Fitting a minibinder to a bacterial TRASH domain-containing protein

How does one small protein cover a long, greasy helix and also suit the more polar surface beside it? That was the problem posed by our target, a TRASH domain-containing protein from bacteria. It begins with a helix rich in leucine, isoleucine and aromatic residues, then continues into loops and short strands that mix charged, polar and hydrophobic groups.

Here is the target sequence: MLVKPLIYLLVGFLIYTAYQIIKQALTKNSTPPPEKTSRGEEMLLDPECGTYIPRNGAIKAQVKGSTHYFCSAECRDKYLNRS

The starting binder had three helices and 94 residues: SAYEKMVSIVEETMTKLLLIPDAANNLINEAKNMPGPEEEIKKIVKKAITSQLSLVIKAIEKIIKILEEEGEYEEDIEFAEEIKEFLEALRAAN

The two are predicted to dock like this:
């Protein structure tokens, strides 16, 4: 089964996207202002796993009368099962 | 099929990984307009990298569960677990 290629793809993509973050953090030049194109640029904390994820990639759920955001449906379901 | 489920997990994870640099870079640009931006930028980068590592670690965990359900993939499970442990160590060091 082609599991190793899938994992290599994930890791390679992780490295690529991490590089983009680090490159911007080290750049002294003013970048052209990004057009504000997304309401999801805000980073939201998943209370189940402690992962921060952009709003566009987060799963919203109402729990105990409060709105919470999750990185995945699995985290949402685990949190709901706690109470 | 099991393979299709694993490909779907990878695709979903890659989609979420693509969103993080844009969000982080917007926050970094805002921080550069504030007094003492270096500390805030470091915090943003650390949170973003931790988030990326967590997404990939969870994806690998899902893949391992699928492989365990299929059976006969012990070598692939061992490989995936080794990669997961390495990424967990990176996350802890970050």
């Amino acid at each position: 089964m082609l599991v190793k290629p899938l994992i290599y793809l994930l890791v390679g993509f992780l490295i690529y996207t991490a590089y983009q973050i680090i490159k911007q953090a080290l750049t002294k030049n003013s970048t052209p202002p990004p057009e504000k194109t997304s309401r999801g640029e805000e980073m939201l904390l998943d209370p189940e796993c402690g992962t921060y994820i952009p709003r566009n990639g987060a799963i919203k759920a109402q729990v105990k009368g409060s709105t919470h955001y999750f990185c995945s449906a699995e985290c949402r379901d685990k949190y709901l099962n706690r109470s | 099929s099991a393979y299709e489920k694993m490909v779907s997990i990878v695709e979903e994870t890659m989609t979420k990984l693509l969103l993080i640099p844009d969000a982080a870079n917007n926050l970094i640009n805002e921080a550069k307009n504030m007094p003492g931006p270096e500390e805030e930028i470091k915090k943003i980068v650390k949170k973003a990298i931790t988030s990326q590592l967590s997404l990939v670690i969870k994806a690998i965990e899902k893949i391992i569960k699928i492989l365990e359900e299929e059976g006969e993939y012990e070598e692939d499970i061992e490989f995936a677990e080794e990669i997961k442990e390495f990424l967990e160590a990176l996350r802890a060091a970050n």

Nothing here was measured; the structures and the effects on binding were all computed. Each design made one swap in the parent sequence, meaning the best binder up to that point, and only a predicted improvement was carried forward.

We begin in binder helix 3 with D76E, where the aspartate lay against target V3. When D76E was introduced into the parent sequence, predicted binding held steady. Glutamate touched V3 too, which suggested room for an extra methylene behind the same negative charge.

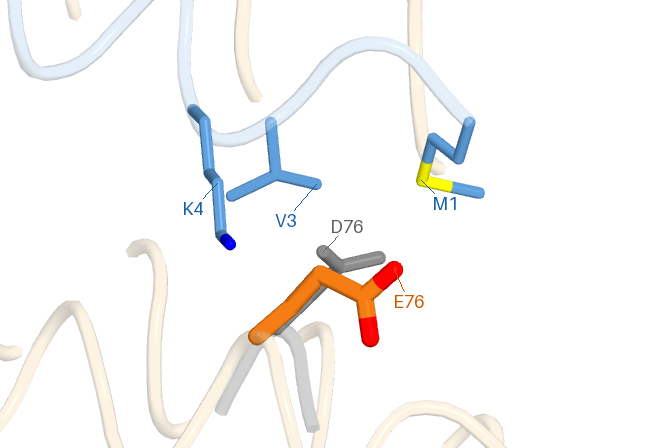
Binder swap D76E, with the old side chain in gray, the new one in orange, and target M1, V3 and K4 in blue. These views use one predicted model apiece and draw its polar contacts as dashes; the text counts only contacts that most of the models share.

K47I replaced a lysine in binder helix 2 that had no lasting contact with the target. After this swap, the computed affinity was about the same. Isoleucine rested on target Y52, while target M1 lost its contact with binder Y73 and gained a backbone hydrogen bond from binder D76. An added hydrophobic contact was apparently not enough for a net gain.

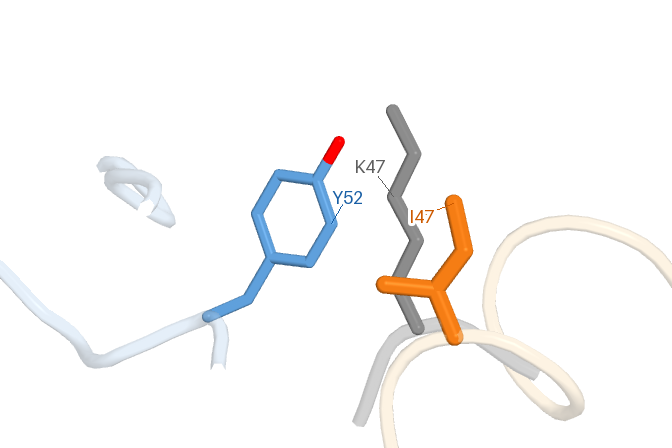
Binder swap K47I beside target Y52.

N25S shortened an asparagine in binder helix 1 that leaned on target Q24. Given N25S, binding was expected to be essentially unaltered. Serine kept the contact and formed a hydrogen bond to Q24, but binder N29 lost its own bond to that glutamine. One may simply have replaced the other.

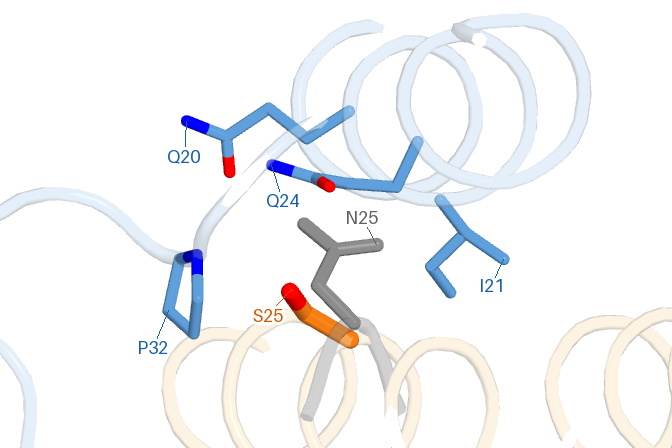
Binder swap N25S with target Q20, I21, Q24 and P32.

D76V returned to the binder aspartate beside target V3. All told, this variant was predicted to bind far more weakly. No reliable arrangement of the complex emerged, so there were no new contacts to interpret. Since glutamate had been tolerated, the lost charge may have mattered, or the beta-branched valine may have suited the helix poorly.

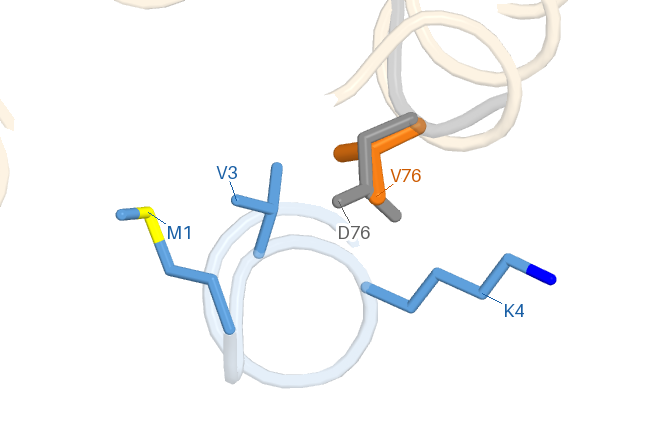
Binder swap D76V, overlaid on the parent's pose, with target M1, V3 and K4.

Y3W enlarged an aromatic ring near the start of binder helix 1, where tyrosine covered target L2 and L6. Should that swap be made, the prediction ran, recognition would continue much as before. Tryptophan covered the same leucines, and binder Y73 lost touch with target M1. The larger ring seemed to find nothing further to hold.

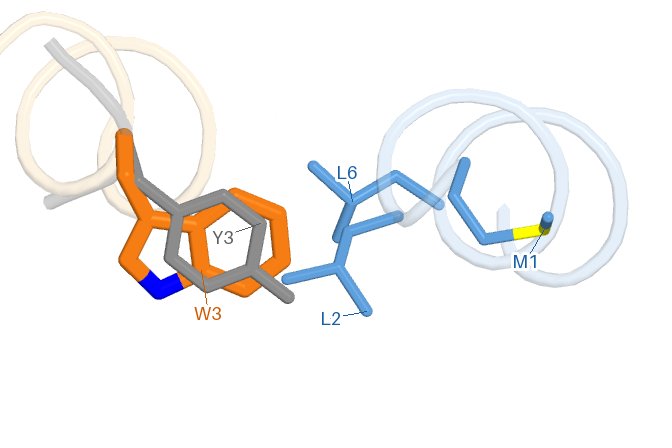
Binder swap Y3W with target M1, L2 and L6.

Farther along that helix, L18Q put an amide in place of a leucine that touched target F13. When it was introduced, modelled binding stayed about level. Glutamine still lay against the ring, perhaps because its methylenes supplied what this contact needed.

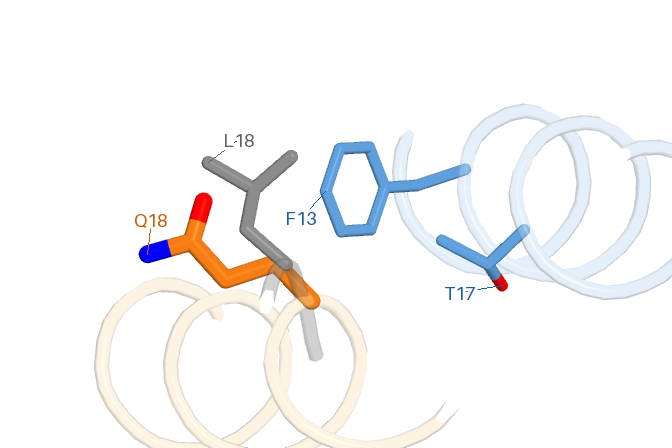
Binder swap L18Q near target F13 and T17.

I63V trimmed an isoleucine in binder helix 2 that only grazed target V3 and L10. After I63V, the predicted affinity was little changed. Valine still grazed V3; meanwhile binder V56 reached target L10, and binder V10 let go of target L6. The deleted carbon had probably contributed little.

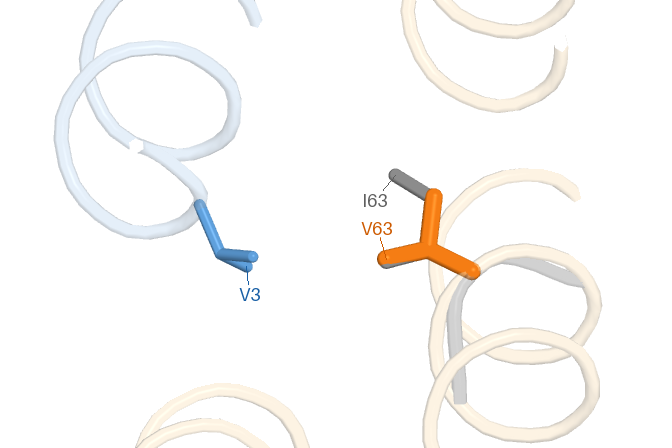
Binder swap I63V near target V3, with the old binder overlaid on the new pose.

A24T enlarged an alanine in binder helix 1 that sat against target I21. Given A24T, the expected binding was about the same. Threonine stayed on I21 and binder Q52 joined it there, while binder N29 lost its hydrogen bond to target Q24. These changes may have offset each other.

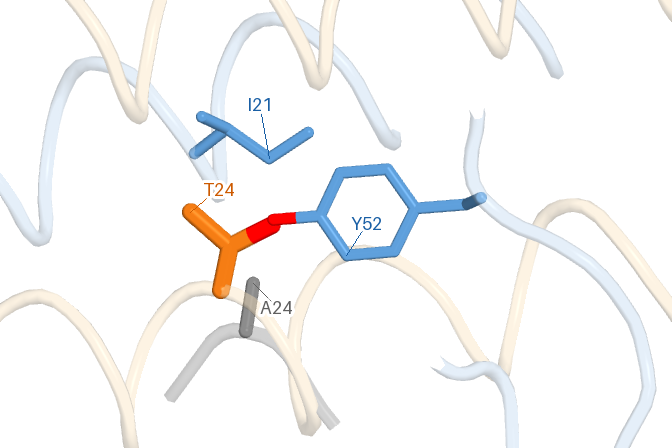
Binder swap A24T with target I21 and Y52.

P21M replaced a proline within binder helix 1 that touched target T17 and I21. All told, the P21M variant was predicted to bind far more strongly, and it became the parent sequence. Methionine kept both neighbors and also reached target Q20. Elsewhere, binder I20 met target I53, binder I49 met target I21, and binder L55 met target C71. There were losses too: binder A48 left target I21, binder Q52 left target L14, and binder N29 gave up its bond to target Q24.

Why might one swap reach so far? Proline lacks a backbone amide hydrogen and tends to bend a helix, whereas methionine fits helices well and offers a long, flexible, nonpolar side chain. The swap may therefore have both improved local packing and let the binder settle differently against the target. This design could not separate those effects.

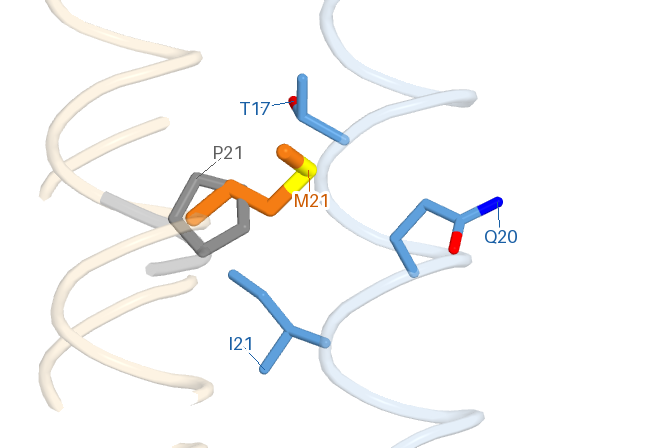
Binder swap P21M with target T17, Q20 and I21.

With methionine in place, D22N neutralized the next binder residue, an aspartate without a persistent target partner. Should this swap be made, recognition was predicted to continue largely unaltered. Asparagine found no partner either, and binder I49 shifted from target I21 to I22. The charge here appeared dispensable.

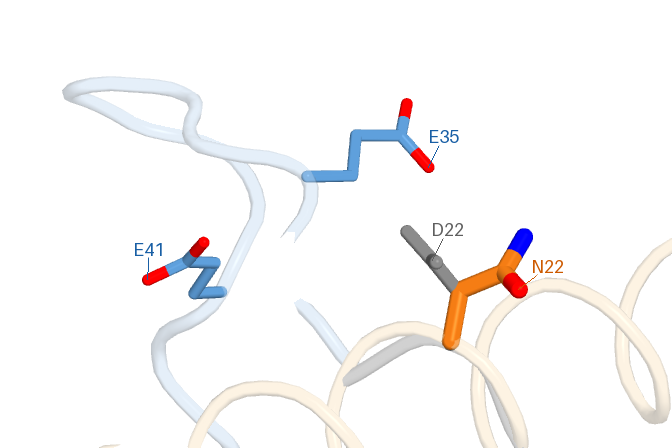
Binder swap D22N with target E35 and E41.

K16V changed a lysine in binder helix 1 that, in this parent, lay along target I53 and hydrogen-bonded to the backbone of target C71. When K16V was introduced, predicted binding declined. Valine only brushed I53, and binder I20 lost that residue, although binder L55 picked it up and binder N29 regained its bond to target Q24. Valine probably lacked both the reach and the hydrogen-bond donor that lysine had supplied.

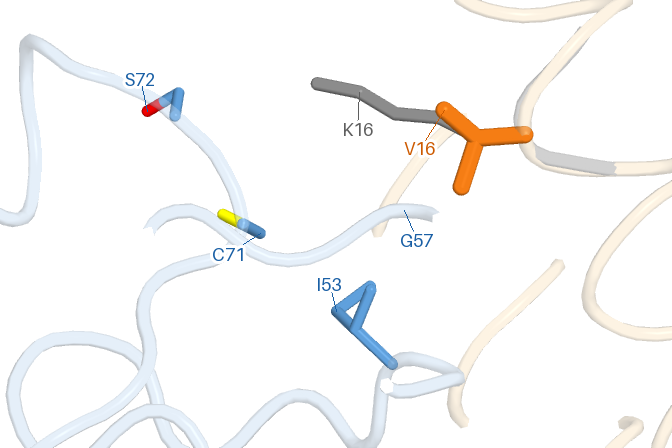
Binder swap K16V with target I53, G57, C71 and S72.

L17Q altered the neighboring binder leucine, which nestled against target F13 and L14. After L17Q, the computed affinity was lower. Glutamine kept only F13. Binder L53 took up target L14, but among other shifts, binder Q52 lost its hydrogen bond to target T17 and binder L55 left target C71. Recall that the same swap was tolerated at binder position 18. Position 17 probably lay deeper in the greasy interface, where an amide pays more for leaving water.

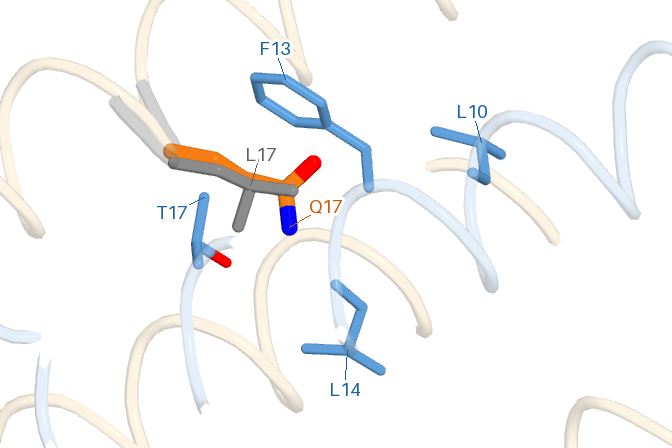
Binder swap L17Q with target L10, F13, L14 and T17.

V7E brought a charge into binder helix 1, where valine touched target L6. Given V7E, binding was expected to stay much the same. Glutamate maintained the contact, possibly through its hydrocarbon stem while the carboxylate remained in water.

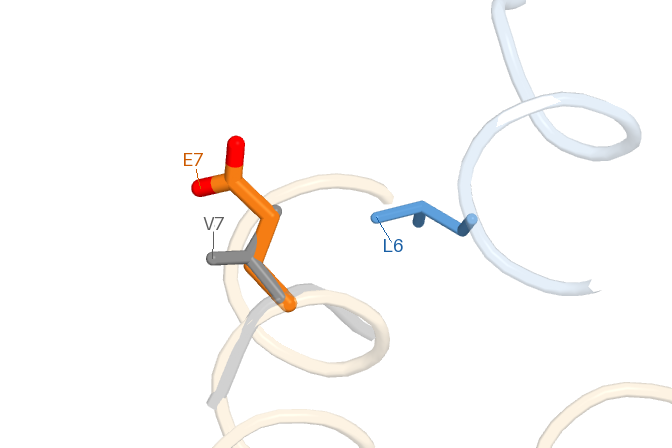
Binder swap V7E beside target L6.

D22E lengthened the binder aspartate that had no regular contact with the target. All told, this variant bound about as well as its parent in the prediction. Glutamate also remained unengaged, consistent with a position that contributed little whether acidic or neutral.

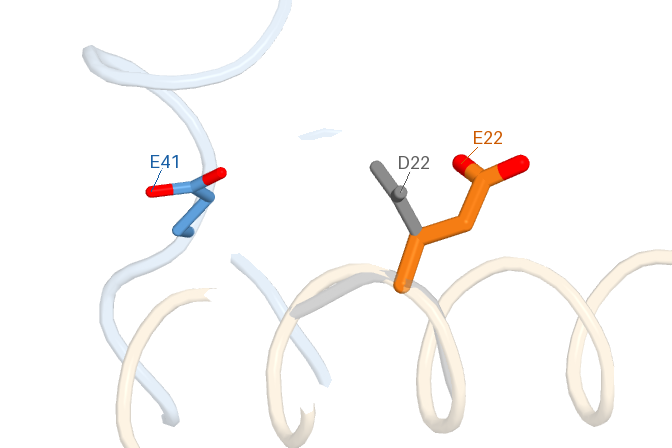
Binder swap D22E with target E41.

A48L added bulk in binder helix 2, where alanine lightly brushed target I21 and M43. Should A48L be made, the prediction ran, recognition would deteriorate. Leucine did engage both residues, and binder N29 bonded to target Q24, but binder M21 lost target I21 and binder N25 lost target Q24. The larger side chain seemed to win its contacts by crowding out useful ones from helix 1.

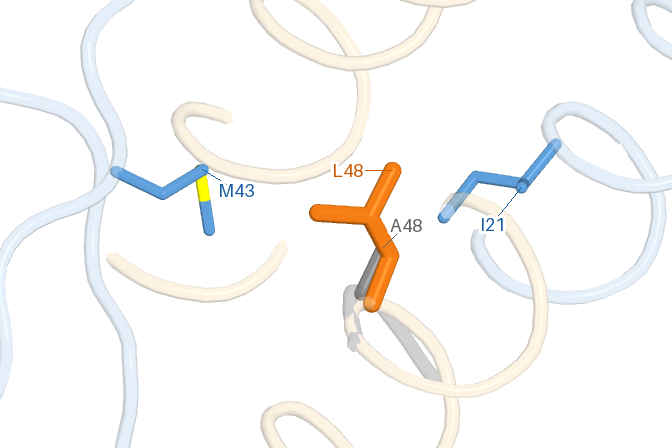
Binder swap A48L with target I21 and M43.

K16Y revisited the binder lysine that touched target I53 and bonded to the backbone of target C71. When tyrosine was introduced there, modelled binding fell. It hydrogen-bonded to the backbones of target G57 and C71 and rested on G57, yet no longer held I53. Binder L19, I20 and L55 also lost their respective contacts with target N56, I53 and C71. New hydrogen bonds, here and elsewhere, apparently could not repay that packing. Both replacements for this lysine had loosened helix 1 from target I53.

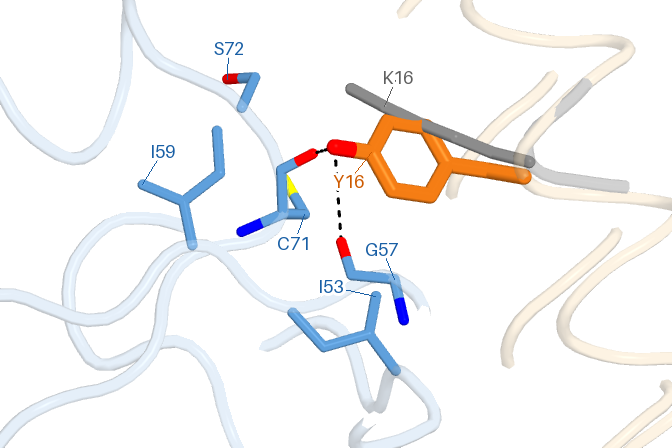
Binder swap K16Y with target I53, G57, I59, C71 and S72.

L55E placed an acid in binder helix 2, where leucine lay against target T51 and C71. After L55E, the predicted affinity was lower. Glutamate made no stable contact, binder K16 lost both target I53 and its bond to target C71, and binder V10 left target L10. A carboxylate was probably too costly to bury in this patch, and its withdrawal may have unsettled the other contacts.

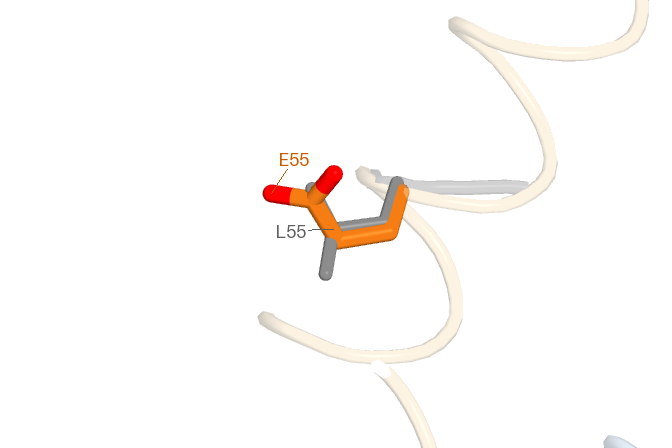
Binder swap L55E, with the old binder overlaid on the new pose and no target residue near enough to draw.

S54T added a methyl group to the adjacent binder serine, which only skimmed target T51. Given S54T, binding was expected to improve, and this design became the parent sequence. Threonine settled against T51. On helix 1, binder L19 gained target P54, and binder A23 and L27 gained target M43, while binder I49 on helix 2 lost target I21. The methyl may have filled a small gap, seating the binder more closely on the target's strands without sacrificing the hydroxyl.

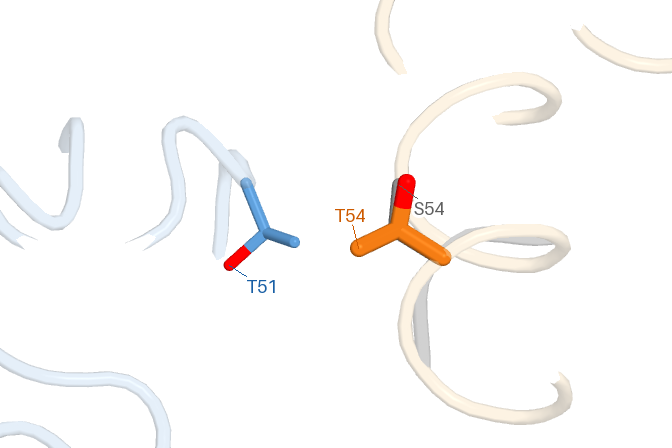
Binder swap S54T beside target T51.

I49Q exchanged an isoleucine in binder helix 2 that contacted target A18 and I22. All told, the variant was predicted to bind much like its parent, so the swap was not kept. Glutamine only grazed those residues, and binder L19 lost target P54. The contacts did not explain why looser packing cost so little.

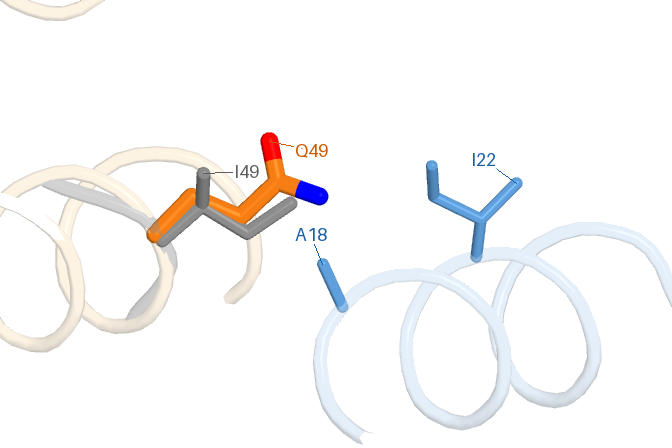
Binder swap I49Q with target A18 and I22.

The best design overall was therefore P21M+S54T, with a confidently modelled interface and predicted binding far better than at the start.

Its sequence was: SAYEKMVSIVEETMTKLLLIMDAANNLINEAKNMPGPEEEIKKIVKKAITSQLTLVIKAIEKIIKILEEEGEYEEDIEFAEEIKEFLEALRAAN

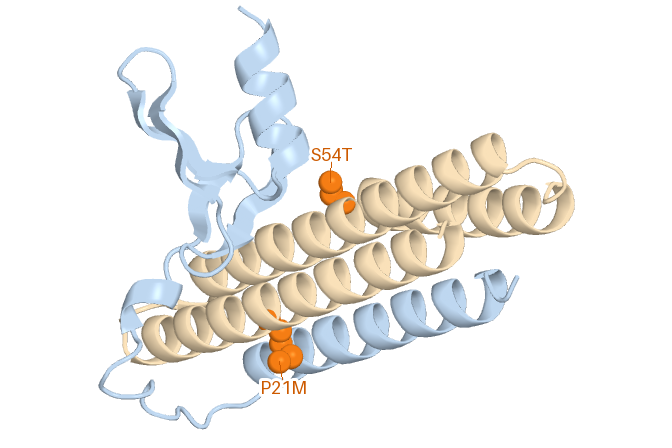
The whole final complex, with the target in pale blue, the binder in pale orange, and the side chains changed by P21M+S54T as orange spheres.

So what did this target want from a binder? Along its long helix, the predictions favored a largely hydrophobic face, with binder L17 against target F13 and L14, and methionine rather than proline at binder position 21, against target T17, Q20 and I21. Binder V10, M14, F79 and I83 extended that face, and binder Q52 hydrogen-bonded to target T17, although none of those was varied. On the target's strands and loops, the predictions favored a long lysine at binder position 16 to reach target I53 and the C71 backbone, threonine at 54 against target T51, and a nonpolar leucine at 55 against target C71. They also favored keeping binder position 48 small and position 76 acidic.

Binder positions 3, 7, 18, 22, 24, 25, 47, 49 and 63 tolerated the swaps tried without a predicted gain. What the predictions argued against was glutamine at binder position 17, glutamate at 55, leucine at 48, valine or tyrosine at 16, and above all valine at 76. An added contact was no guarantee of better predicted binding, so each one had to be weighed against what it displaced.